# Tuning a minibinder against UPF0102 protein GAU_1918

The binder in this study covers a helical stretch near the N-terminus of UPF0102 protein GAU_1918, from Gemmatimonadota, along with neighboring strands and a loop. The surface mixes many arginines with glutamates and nonpolar side chains.

Target sequence: MTRARQELGLLGERIAARWLIREGWQLVAHRFRHGHRDIDLIMQREQEVAFVEVKARRGEAFGSPVEAVHARKRRELVRSAKVWVDRHGTEGLEYRFDVLGILIDGQNVRVRHIEGAFQLS

Starting binder, 79 residues: MTVEEIKKLKDKPATKETIRKAIAIAKKILEDPESDAPEPRPGDKALLLLHGIYMEGLAADEVDEDIEKLYKDLLRFRI

In silico complex, binder last:
């Protein structure tokens, strides 16, 4: 179960990145680590940089809106994102946090993209 | 290399050899840009089929460190 969930997460991240690339984004980093918290994907499109949390699930439907990232995880993600910005950011870039829900139903994939789910500051 | 080739491998026992072949085929499919491909895209199909084969191999104790690395490297993009 735990290993299967870890592998589903990685699969979901690969599929999410492929979907975002088709939407015009460029992959900047996969599993950017600072401290004990990874940012799943860092994507860039022109002057926009999105720090993306990927939520992969099996099932027939989402049912409800993709759950928000709870407060402790948000704080850790913001901390990691600020390190990335400090190291790699340039003036003129705009930063946001997105959530991508990946629903896997057999060999079908559905994507739900929540843009700007929370802010850097 | 095509999604149908991975489908044929799914009908076989998930041995080390079958998993390695599935990884190689999926890798080739994923090299295609697919900018105009209809949904579901061949790359996404390949990933889902490979995942199923990999999980069967894992349950059968056929996934060693080398195969795990090959699989995980495939799932990660290189910049």

All structures and outcomes here are computed, and none has been checked by experiment. Each design is built on, and compared with, the best one so far, called the template. Every replacement is in the binder.

## 1. P40L and Y71S

The binder's Pro40, in a loop, grazes target Gln107, while Tyr71 in helix 4 rests against target Glu7. With P40L and Y71S together, predicted affinity decreases sharply. No reliable pose emerges, and the starting design remains the template. Losing either proline's rigidity or tyrosine's broad ring could be responsible.

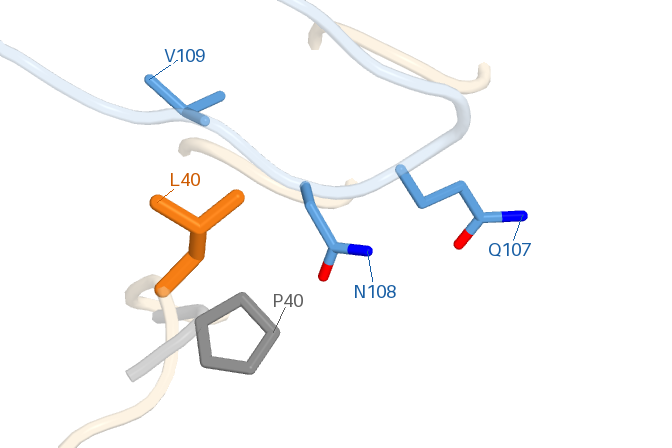
P40L overlaid on the template's pose, with the old side chain in gray, the new one in orange and target Gln107, Asn108 and Val109 in blue. Only one of the repeated predictions is pictured each time, with dashes for its possible hydrogen bonds; the description keeps to bonds found in a majority of the models.

## 2. R41Q

Arg41, in a binder loop, lies against target Arg22, putting like charges close together. R41Q is predicted to be beneficial and becomes the template.

Gln41 keeps the packing and adds a hydrogen bond to target Arg22, so the gain probably comes from exchanging repulsion for a neutral polar partner. Nearby salt bridges rearrange: binder Asp36 picks up target Arg18, while binder Glu34 and Glu39 lose theirs.

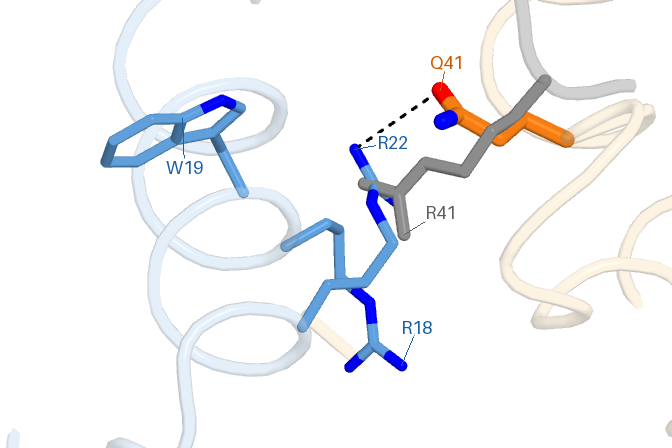
R41Q beside target Arg18, Trp19 and Arg22.

## 3. H51F

His51 in the binder's helix 3 sits against target Leu11. H51F is predicted to be strongly deleterious, and the complex cannot be modelled with confidence. Phenylalanine might seem a natural neighbor for leucine, but this spot may need histidine's smaller size or its polar nitrogens.

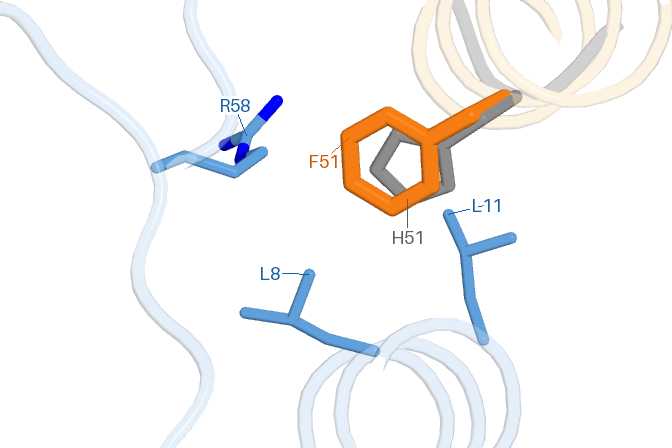
H51F overlaid on the template's pose, near target Leu8, Leu11 and Arg58.

## 4. L48T

From helix 3, binder Leu48 reaches target Ile104, Gln107 and Val109. Predicted affinity decreases greatly with L48T.

Thr48 forms hydrogen bonds to the target backbone at Gly106 and Gln107 but no longer touches Val109. The new bonds apparently cannot make up for leucine's fuller coverage of this nonpolar patch.

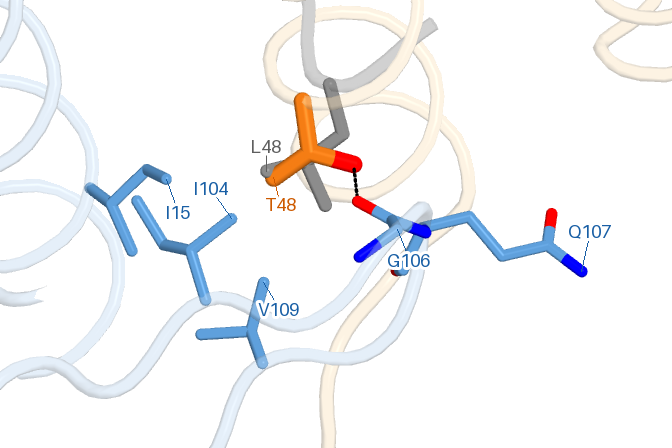
L48T with target Ile15, Ile104, Gly106, Gln107 and Val109.

## 5. L58S and F77L

Binder Leu58 in helix 3 touches target Ala4, and the backbone of Phe77, in the binder's tail, hydrogen-bonds to target Arg14. Combining L58S and F77L is predicted to be highly deleterious.

Ser58 has no lasting contact with the target. Leu77 settles against target Arg14, Ala17, Leu27 and His30, but without the backbone bond. Either loss could outweigh the added packing.

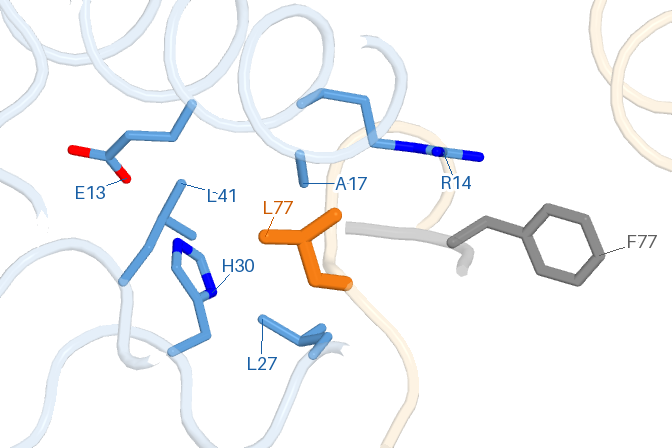
F77L, with the old binder overlaid on the new pose, near target Arg14, Ala17, Leu27 and His30.

## 6. D44E and F77N

Asp44 in the binder's helix 3 forms a salt bridge with target Arg22, and binder Phe77 has its backbone bond to target Arg14. D44E with F77N brings a large decrease in predicted affinity.

Glu44 reaches both Arg18 and Arg22 on the target, and Asn77 hydrogen-bonds to Arg14, so the local contacts do not explain the drop. Both designs that remove Phe77 fare poorly, hinting that its ring matters, though neither changes it alone.

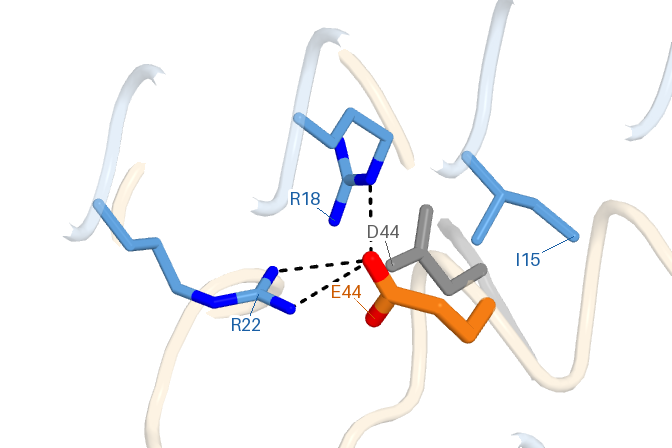
D44E near target Ile15, Arg18 and Arg22.

## 7. L47F

Binder Leu47, in helix 3, leans on target Arg14. Under L47F, predicted affinity decreases steeply, and no dependable pose is found. A rigid aromatic ring may be too bulky for the space leucine fills.

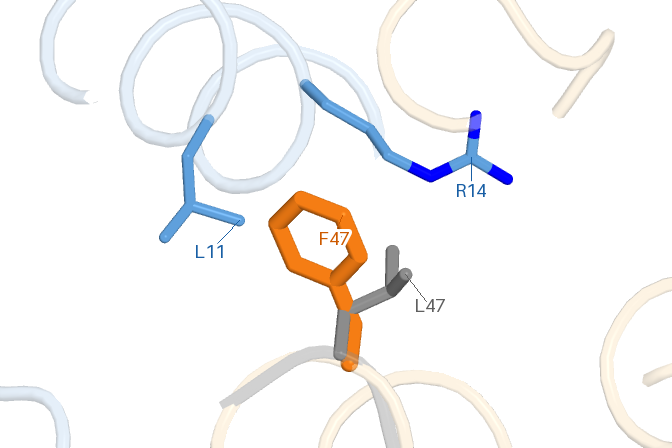
L47F overlaid on the template's pose, beside target Leu11 and Arg14.

## 8. L74V and R78Q

Binder Leu74 in helix 4 only brushes target Arg14, and Arg78 in the tail is similarly marginal to target Arg14 and Arg18. The pairing of L74V and R78Q is predicted to be deleterious.

Val74 stays at the fringe, and Gln78 makes no consistent contact. Farther away, binder Tyr54 loses its hold on target Glu7, so the cost may be indirect.

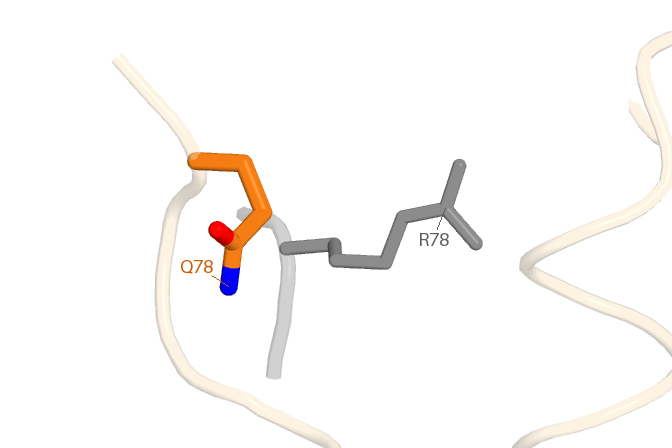
R78Q, with no target residue close enough to draw.

## 9. R78Y

R78Y changes only the binder's Arg78, at the edge of target Arg14 and Arg18. Predicted affinity decreases.

Like glutamine, tyrosine finds no stable partner, and binder Tyr54 again loses its hydrogen bond to target Glu7. Arg78 may help position the binder's tail, although its own contacts offer little explanation.

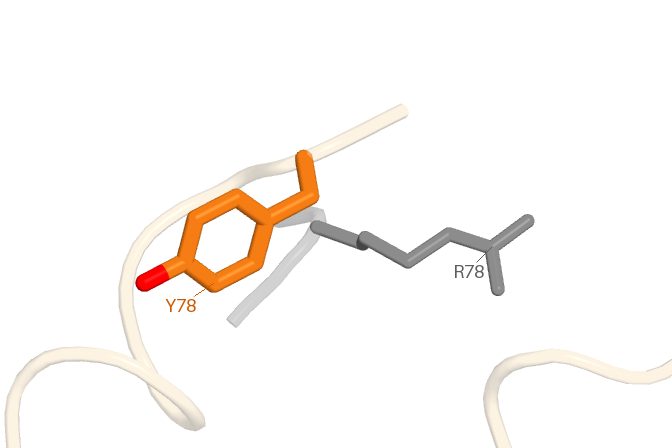
R78Y, with no target residue within drawing range.

## 10. D36H and V63L

Both positions lie in binder loops: Asp36 forms a salt bridge with target Arg18, and Val63 skims target Arg3. Together, D36H and V63L are predicted to be severely deleterious.

His36 touches target Arg18 without a salt bridge, while Leu63 remains peripheral. Losing a negative charge beside the arginines is a plausible cause, but V63L may contribute.

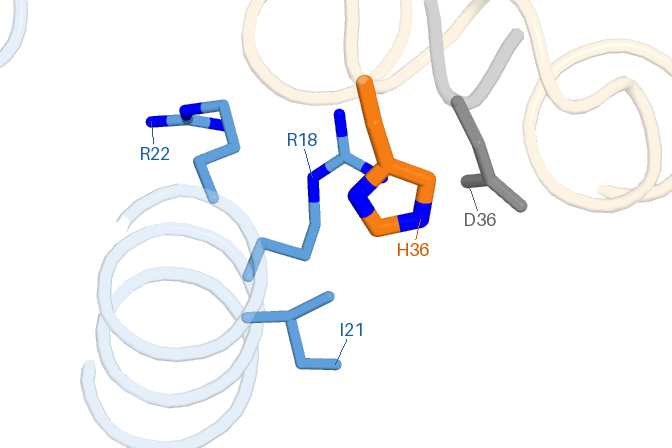
D36H facing target Arg18, Ile21 and Arg22.

## 11. E68Q and I79M

Glu68 in the binder's helix 4 makes a salt bridge with target Arg3 but also sits near the like-charged target Glu7. The binder's terminal Ile79 contacts target Arg14 and His30. With E68Q and I79M, predicted affinity increases, and this design is the new template.

Gln68 gives up the salt bridge, stays against target Arg3 and hydrogen-bonds to Glu7. Met79 extends its packing to target Glu13 and Ala17, and its backbone bonds to Arg18. Relief of repulsion and methionine's longer, flexible reach could each help, and their shares cannot be separated.

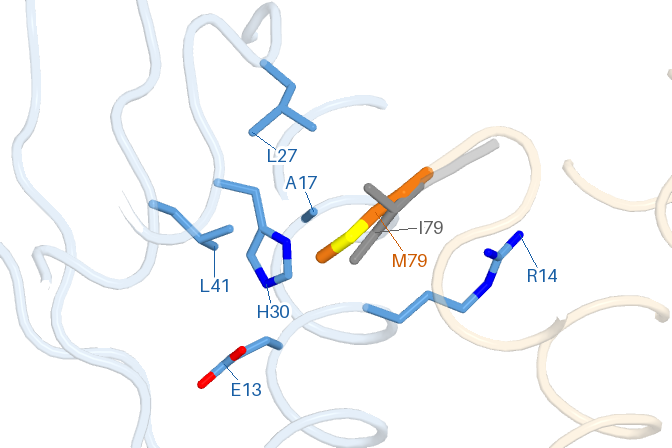
I79M among target Glu13, Arg14, Ala17, Leu27 and His30.

## 12. L75Q

Binder Leu75, in helix 4, nestles against target Leu10 and Leu11, with a backbone hydrogen bond to Arg14. L75Q causes predicted affinity to decrease sharply.

Gln75 keeps the same partners, but placing a polar amide against leucines is probably costly. Binder Asp36 also loses its salt bridges to target Arg18 and Arg22, which pass to binder Glu34.

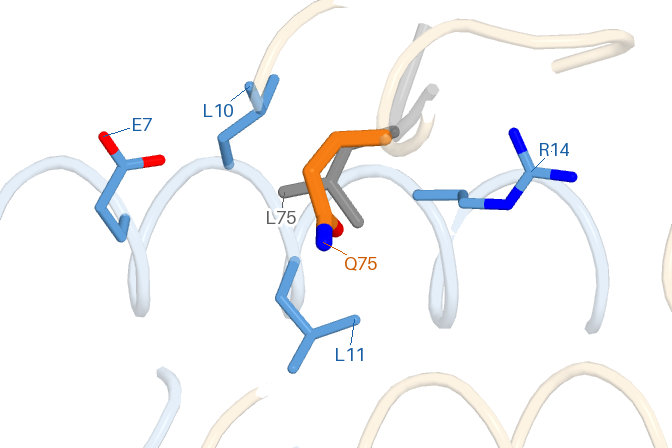
L75Q with target Glu7, Leu10, Leu11 and Arg14.

## 13. P38W and K72V

Pro38, in a binder loop, makes glancing contact with target Arg22, and Lys72 in helix 4 lies along target Glu7 and Leu10. P38W plus K72V is predicted to be very deleterious, leaving no trustworthy pose. Tryptophan could distort the loop, or short, branched valine could be a poor fit for lysine's place in the helix.

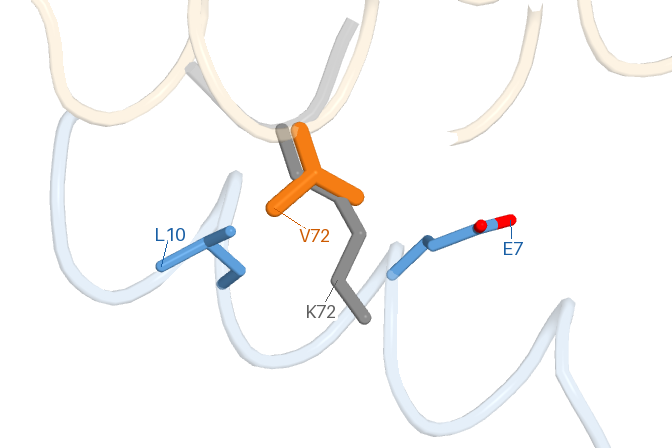
K72V near target Glu7 and Leu10.

## 14. L47K and K72R

Binder Leu47 rests on target Arg14, and binder Lys72 on target Glu7 and Leu10. Predicted affinity decreases heavily with L47K and K72R, and the binder's placement is again uncertain.

Lys47 would bring a positive charge beside an arginine. Along with L47F, this suggests a need for a compact nonpolar residue, though the bulkier Arg72 may share the blame.

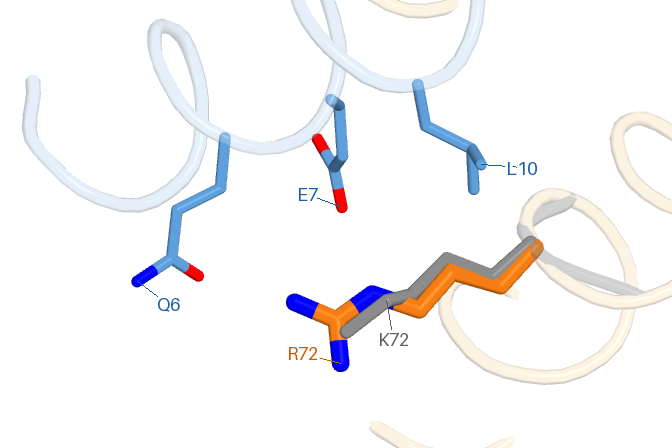
K72R overlaid on the template's pose, near target Gln6, Glu7 and Leu10.

## 15. Q68H

The binder's Gln68 touches target Arg3 and hydrogen-bonds to target Glu7. Q68H is predicted to be neutral, so the template keeps glutamine.

His68 preserves both interactions, and binder Glu65 gains a salt bridge with target Arg3. The position seems to accept different polar side chains that can donate a hydrogen bond.

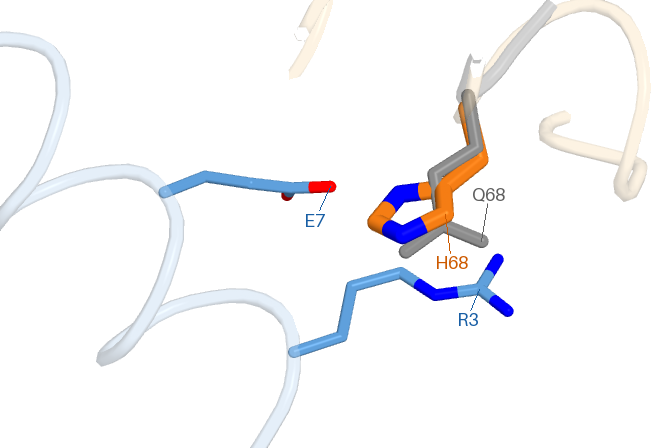
Q68H with target Arg3 and Glu7.

## 16. D36E and P38L

In this template, binder Asp36 forms salt bridges with target Arg18 and Arg22, while Pro38 only grazes Arg22. D36E with P38L is predicted to be strongly deleterious.

Glu36 holds on to target Arg18 alone, and Leu38 has no persistent contact. Charge by itself appears insufficient: aspartate's length, proline's constraint on the loop, or both may matter.

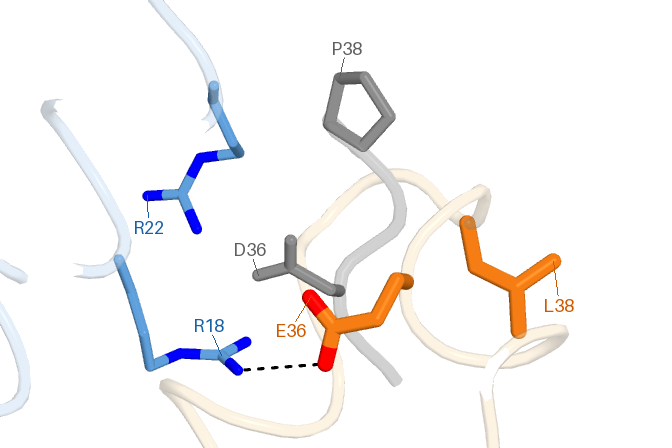
D36E and P38L near target Arg18 and Arg22.

## What this target wants from a binder

The best design is design 11, carrying R41Q, E68Q and I79M. Its interface is modelled with confidence, and its predicted affinity is far above that of the starting binder.

Final sequence: MTVEEIKKLKDKPATKETIRKAIAIAKKILEDPESDAPEPQPGDKALLLLHGIYMEGLAADEVDEDIQKLYKDLLRFRM

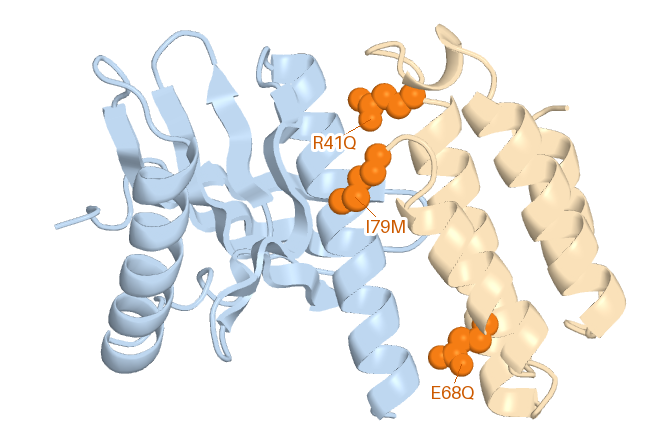
The final complex, with the target in pale blue, the binder in pale orange and the changed side chains as orange spheres.

The predictions favor a leucine-rich center on the binder: Leu47 against target Arg14, Leu48 over target Ile104 and Val109, and Leu75 on target Leu10 and Leu11. Binder His51, beside target Leu8 and Leu11, is preferred over phenylalanine.

Around that center, they favor polar residues matched to nearby charges. Binder Asp36 and Asp44 pair with the target's Arg18 and Arg22 patch, and neutral Gln41 replaces a repelling arginine. Glutamine or histidine suits binder position 68, between the target's oppositely charged Arg3 and Glu7. In the binder's tail, Arg78 is worth keeping, and Met79 spreads over target Glu13, Arg14, Ala17 and His30, though its benefit is seen only alongside E68Q.

The modelled results argue against polar replacements for the central leucines, extra bulk at binder positions 47 and 51, and like charges facing each other. They also suggest caution with the binder's loop prolines, Tyr71, Lys72 and Phe77, although these were changed only in pairs.